Engineer: The binder covers a face of the target built from strands and a short loop. The target is a Secretion system C-terminal sorting domain-containing protein from unclassified Pedobacter, possibly just one domain of it, and the binder is a 65-residue helical minibinder.

Target sequence: MATANKNLITTQSELGTDGLITERGIKAYPNPLKETLNVSWGSPDKIFLKSLDVYSVGGNRVFSMSYKPDERQATITFQQLPPGTYLLVGRYSDSKTETIKLIKY

Starting binder: MSEDMREFYEKLSPRKKRLFLRYADRLEHGSESQKIAAAFEIMLILDGDPLYEEARRLVNRGLER

Predicted starting complex, target first:
Amino acid sequence: MATANKNLITTQSELGTDGLITERGIKAYPNPLKETLNVSWGSPDKIFLKSLDVYSVGGNRVFSMSYKPDERQATITFQQLPPGTYLLVGRYSDSKTETIKLIKY
Amino acid sequence: MSEDMREFYEKLSPRKKRLFLRYADRLEHGSESQKIAAAFEIMLILDGDPLYEEARRLVNRGLER
Repeated sequence: MATANKNLITTQSELGTDGLITERGIKAYPNPLKETLNVSWGSPDKIFLKSLDVYSVGGNRVFSMSYKPDERQATITFQQLPPGTYLLVGRYSDSKTETIKLIKY
Repeated sequence: MSEDMREFYEKLSPRKKRLFLRYADRLEHGSESQKIAAAFEIMLILDGDPLYEEARRLVNRGLER
């Protein structure tokens, strides 16, 4: 079951053509957030989200993580960051970028 | 300024045109840090504006370099 599901996913990026999976796009919630941001994303066929970065005002990067082709979600902890505005930047394997303005209280 | 960016610019109110020009060059030609700071300012200028999603797409392109 688990191995077959992994192979099926690997073999069948074409099979996983549901709209949520096949469209690039990043969802981040809750926003405004207090301590924890949940992030999920869609990936077009053969394209995946390579990284998420979070920047504070002035362009300072406060979080960075790379992701594997089969990943679709992450959790980012803002507990030790001050309240304010942040920018979440997702970079896809085809060099396309998605951004979300985040408000932390 | 790219053709896409100029088309967007022409849709803005006069006040937003002046504000946008302040950051547009930095978004296209700045360092990564300068591009991010410009992206912040552009998205703040267009916050609550019907053109917000178009502004976000332009910001995304600027950051892709």

Analyst: The binder meets that face mainly with helices 3 and 4. Every structure and binding effect here is computed, not measured. Each variant is compared with the reference, meaning the best design so far.

Engineer: Does N60D, in helix 4, strengthen the binder's hold on the target?

Analyst: No, predicted binding stays roughly where it was. N60 packs against target T97 and E98 and hydrogen-bonds to T99 and to the backbone of T97 and T99. The similarly shaped aspartate keeps most of this, though it now bonds to T97 through its own backbone. Binder R56 loses its salt bridge to target E98, and binder L63 its packing on T97, without evident cost. N60 stays.

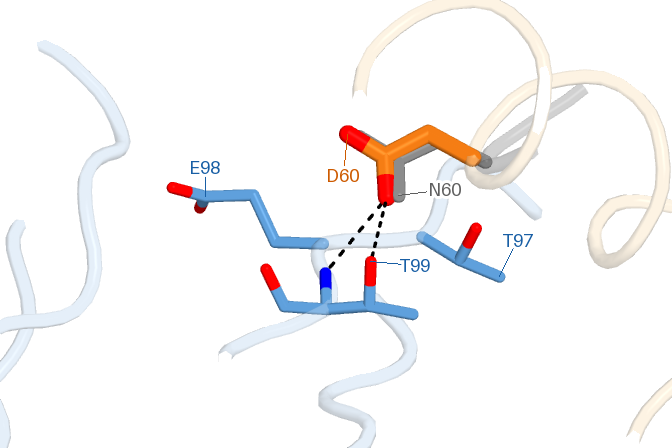
N60D beside target T97, E98 and T99, with the old side chain gray, the new one orange and target residues blue. The close-ups each come from a single predicted structure, whose polar contacts are dashed; the text goes by what most predictions agree on, which may be fewer bonds.

Engineer: What impact does A39R, in helix 3, have on binding strength?

Analyst: Predicted binding strength decreases. A39 only grazes target L87, and with arginine the binder has no reliable placement. A long, charged side chain probably fits poorly beside that hydrophobic residue, so alanine remains.

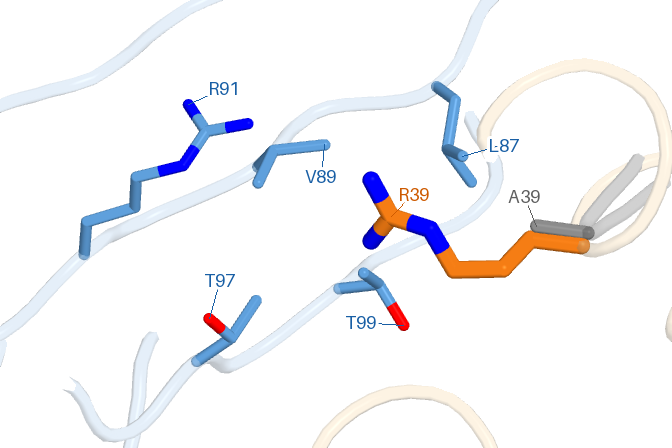
A39R laid onto the reference's pose, with target L87, V89, R91, T97 and T99.

Engineer: Would E64F, near the end of helix 4, count as affinity-maturing?

Analyst: No, it is predicted to erode affinity. E64 lies against target K96 and T97 and hydrogen-bonds to the T97 backbone. The variant's binding geometry is uncertain, but a rigid ring may suit this polar spot less well than a flexible chain.

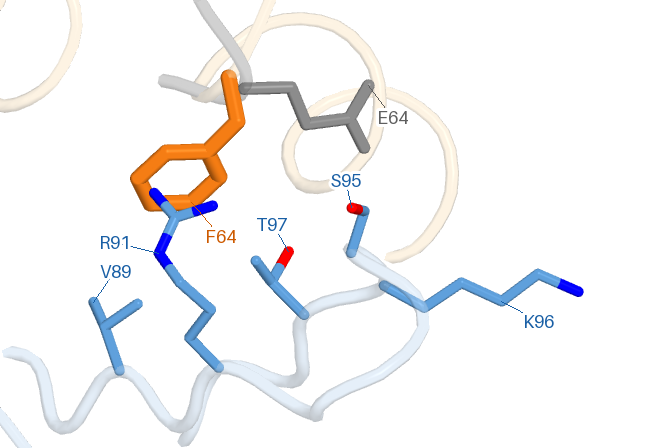
E64F with target V89, R91, S95, K96 and T97.

Engineer: Does E64M tighten the hold?

Analyst: No, modelled binding is about the same. Methionine keeps the packing on target K96 but drops the T97 contacts. Elsewhere, binder N60 switches to bonding T97 through its own backbone, binder E32 loses its hydrogen bond to target Y55, and binder R65 packs against the like-charged target R91. A negative charge at 64 appears dispensable, but the reference keeps E64.

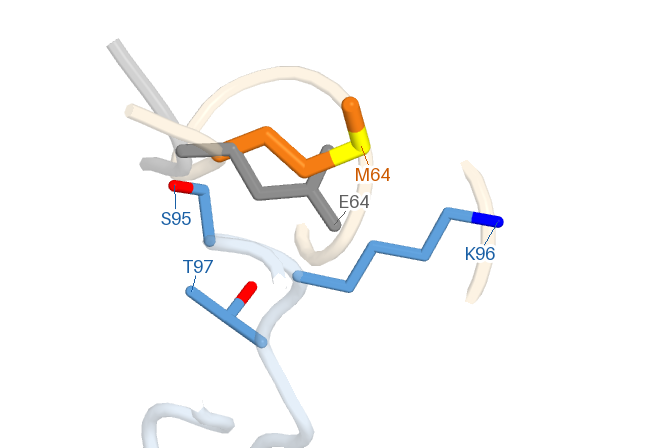
E64M with target S95, K96 and T97.

Engineer: How does F40L, in helix 3, affect binding strength?

Analyst: Predicted binding strength increases. F40 spreads over target Y55, S56, V57, T85, Y86 and L87, whereas leucine packs on just V57 and L87. However, binder M43 now reaches L87, and binder Y52 reaches target K101. The smaller hydrophobic side chain may let its neighbours settle closer. This variant becomes the reference.

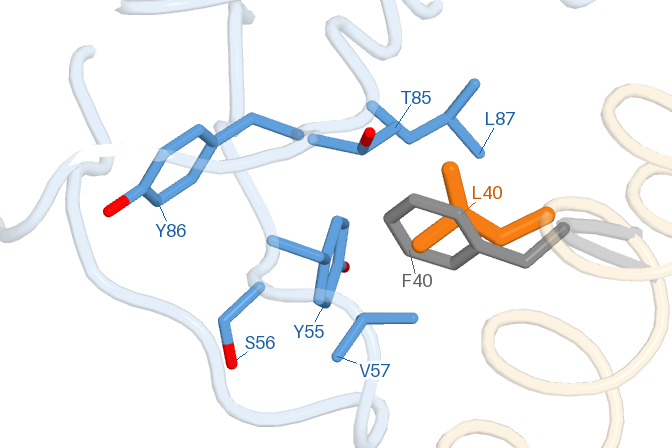
F40L with target Y55, S56, V57, T85, Y86 and L87.

Engineer: Is E64T an affinity-maturing substitution?

Analyst: No, computed affinity falls. Glutamate's packing on target K96 and T97 and its hydrogen bond give way to glancing contact with R91, S95, K96 and T97. Binder M43 also slips off target L87. Threonine is probably too short, and its branching near the backbone is unfavorable in a helix.

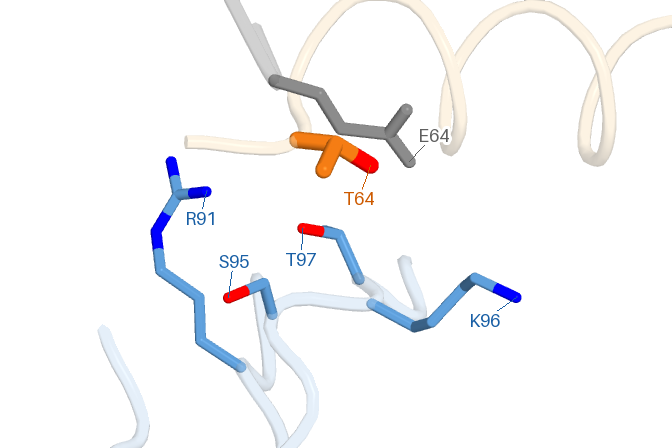
E64T with target R91, S95, K96 and T97.

Engineer: Does L63V, in helix 4, make the binder hold more firmly?

Analyst: No, binding is predicted to weaken. L63 rests on target T97, while valine merely brushes V89 and T97, and binder M43 again loses target L87. Valine is still hydrophobic but seems to lack the reach.

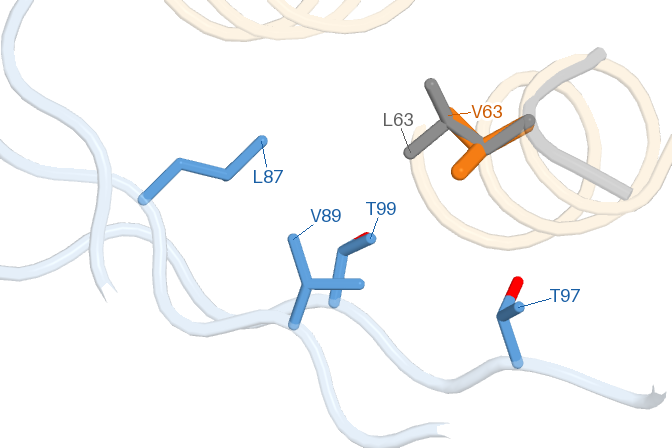
L63V with target L87, V89, T97 and T99.

Engineer: And what is the impact of L63Q?

Analyst: Predicted binding strength drops sharply, and no dependable bound arrangement emerges. Glutamine is long enough, but it puts a polar amide where leucine covers target T97. That suggests the position needs nonpolar character as well as length. L63 stays.

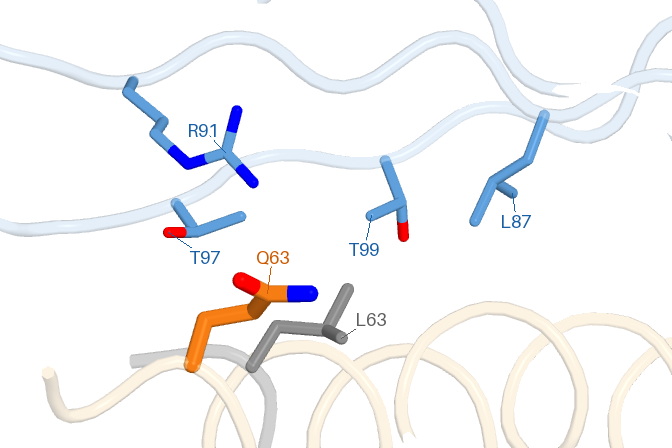
L63Q laid onto the reference's pose, with target L87, R91, T97 and T99.

Engineer: Would G62Q, also in helix 4, mature affinity?

Analyst: Yes, predicted affinity improves. Neither residue makes a lasting contact with the target, although binder L40 gains packing on target Y86. Glutamine favors a helix much more than glycine does, so it may steady the helix carrying R56, N60, L63 and E64. The contacts alone don't establish that. The reference now carries F40L+G62Q.

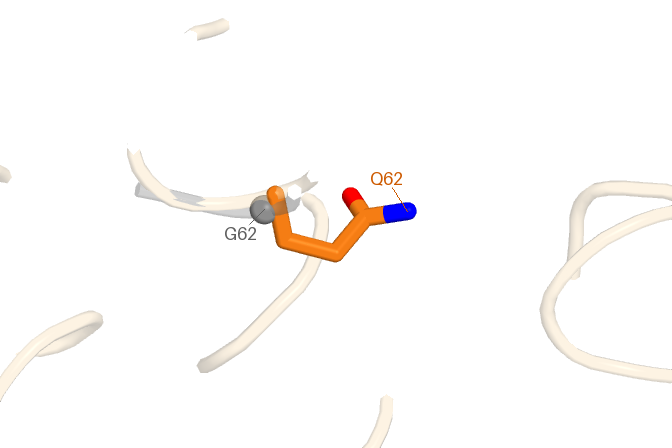
G62Q, with no target residue close enough to be drawn.

Engineer: Does K17Q, in helix 2, strengthen binding?

Analyst: No, predicted binding hardly moves. Neither lysine nor glutamine engages the target steadily, and exchanging polar, helix-compatible residues away from the interface plausibly changes little. The reference keeps K17.

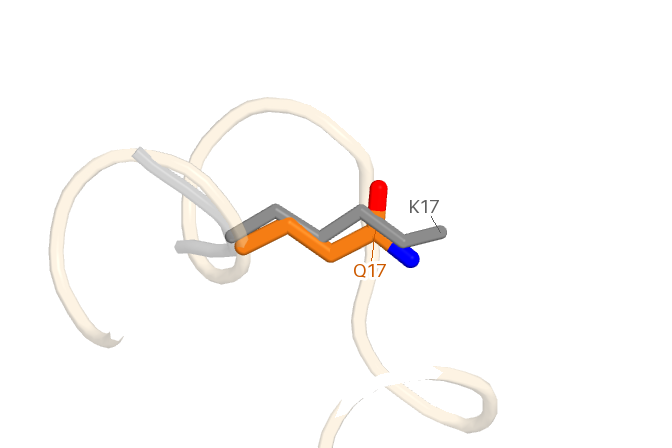
K17Q, with no target residue near enough to be shown.

Engineer: What does L40A do to binding strength?

Analyst: Computed binding strength decreases greatly. In the current reference, L40 packs on target V57, T85, Y86 and L87. With alanine, the complex cannot be placed with confidence. A lone methyl group probably leaves this largely hydrophobic patch unfilled, so the benefit of going smaller than phenylalanine has a limit.

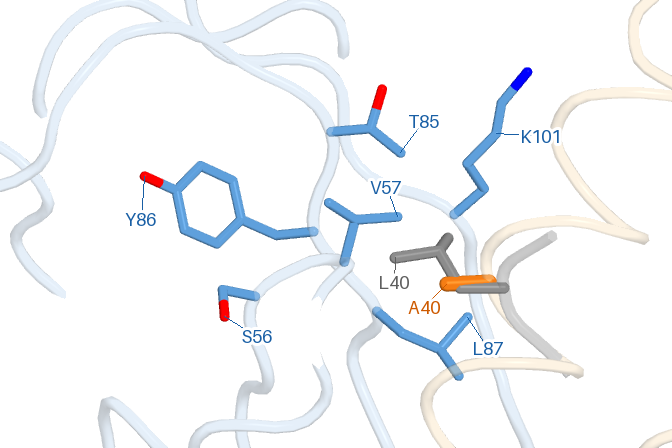
L40A with target S56, V57, T85, Y86, L87 and K101.

Engineer: Would L40K qualify as affinity-maturing?

Analyst: No, it erodes predicted affinity severely, and the binding mode is again unresolved. Lysine has length, but it would bring a positive charge into the patch around target V57 and L87, near target K101. Burying that charge is likely costly. L40 stays.

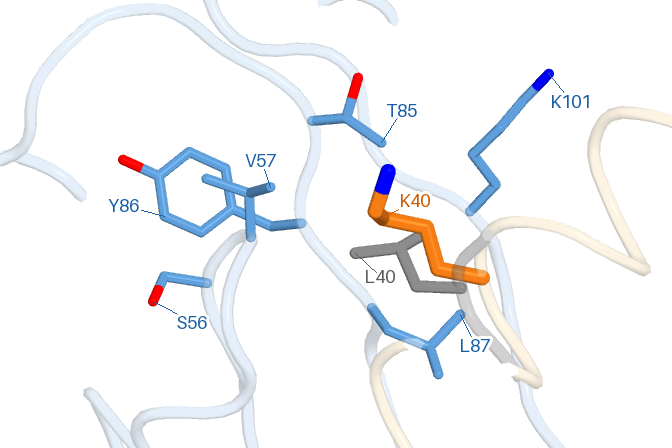
L40K with target S56, V57, T85, Y86, L87 and K101.

Engineer: Does R56W, in helix 4, improve the hold?

Analyst: No, modelled binding gets much weaker. R56 forms a salt bridge with target E98 and hydrogen-bonds to the T99 backbone. Tryptophan yields no trustworthy pose, and it offers neither the charge nor the flexible reach. Since N60D loses that salt bridge without a clear penalty, the backbone bond or the ring's bulk may matter too.

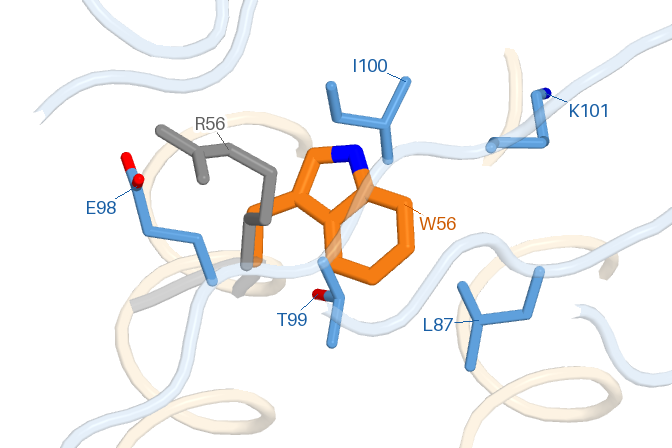
R56W with target L87, E98, T99, I100 and K101.

Engineer: How does binding strength respond to L63T?

Analyst: It is predicted to fall steeply, leaving the binder's position in doubt. Threonine is short like valine and polar like glutamine, so it likely replaces leucine's packing on target T97 poorly on both grounds.

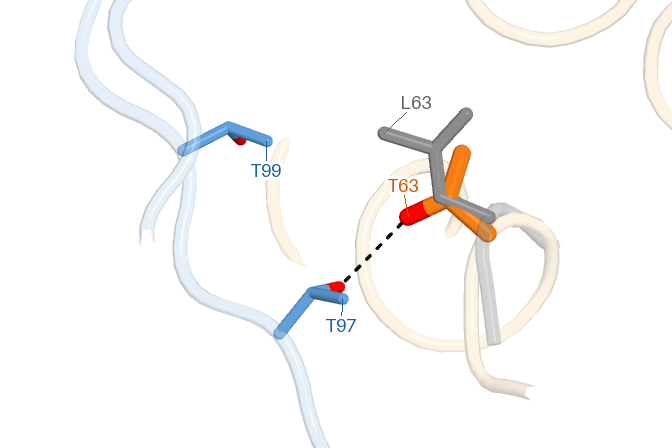
L63T with target T97 and T99.

Engineer: Would E64N be considered affinity-maturing?

Analyst: No, expected affinity is far lower, and no convincing complex results. Asparagine is shorter than glutamate and a poorer helix former, so it may not sustain the contacts with target K96 and T97. With methionine tolerated and phenylalanine and threonine disfavored, the position seems to prefer a long, flexible chain.

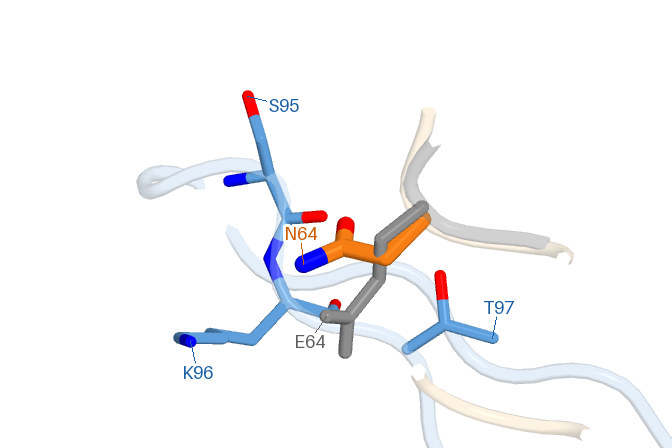
E64N laid onto the reference's pose, with target S95, K96 and T97.

Engineer: Does I36E, in helix 3, strengthen the binder's grip?

Analyst: No, predicted binding weakens greatly. I36 packs on target Y55 and L87, and the glutamate variant has no well-defined fit. A carboxylate on that hydrophobic surface would probably give up water without adequate compensation, even with target R91 nearby. I36 stays.

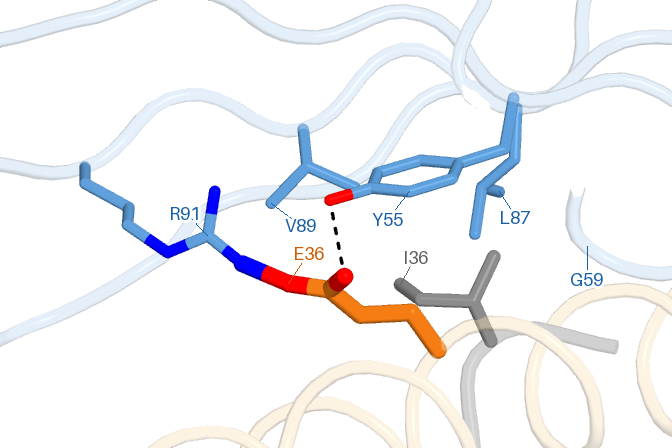
I36E with target Y55, G59, L87, V89 and R91.

Engineer: What is the impact of L44I, in helix 3?

Analyst: Predicted binding strength increases substantially. L44 packs on target T85 and K101, while isoleucine keeps only T85. The two are equal in size and differ in branching, so isoleucine may fit more neatly, but the contacts don't explain a gain this large. This variant becomes the reference.

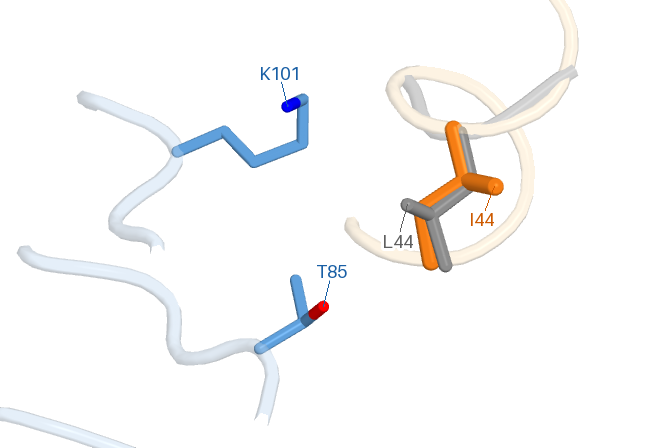
L44I with target T85 and K101.

Engineer: Which design comes out best overall?

Analyst: The one carrying F40L+L44I+G62Q. Its predicted binding is far better than the starting binder's, and its interface is modelled with confidence.

Final binder: MSEDMREFYEKLSPRKKRLFLRYADRLEHGSESQKIAAALEIMIILDGDPLYEEARRLVNRQLER

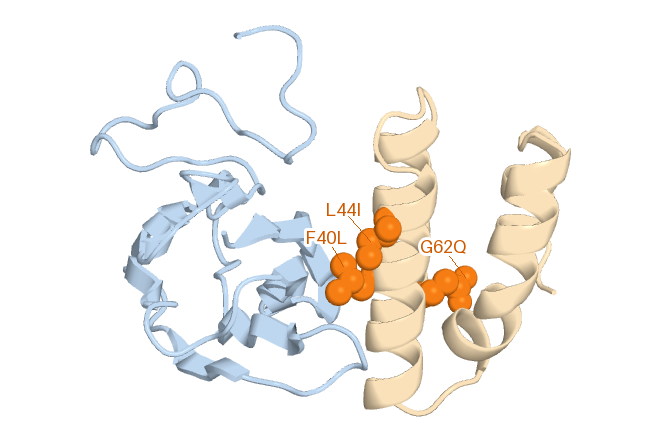
The whole final complex, with the target pale blue, the binder pale orange and side chains that differ from the start as orange spheres.

Engineer: So what does this target want from a binder?

Analyst: The predictions favor a closely fitted hydrophobic face on helix 3. Binder I36 covers target Y55 and L87, L40 sits among V57, T85, Y86, L87 and K101, and I44 meets T85. Leucine suits position 40 better than phenylalanine and much better than alanine, and isoleucine beats leucine at 44. Charge is disfavored in the forms tried: glutamate at 36, arginine at 39 and lysine at 40.

Around that patch, binder E32 and D47 form salt bridges with target R91 and K101. Binder A37 rests on target G58, M43 on L87 and K101, and Y52 on K101. None of these positions is varied here, so their preferences remain open.

Along the target strand from K96 to T99, the predictions favor mostly polar partners on helix 4: arginine over tryptophan at 56, and asparagine or aspartate for hydrogen bonding at 60. Position 63 does best with leucine's nonpolar reach, and 64 with a long, flexible chain such as glutamate or methionine. Glutamine is preferred to glycine at 62, perhaps for helix stability. The predictions argue against shorter or polar replacements at 63, and against short or aromatic ones at 64.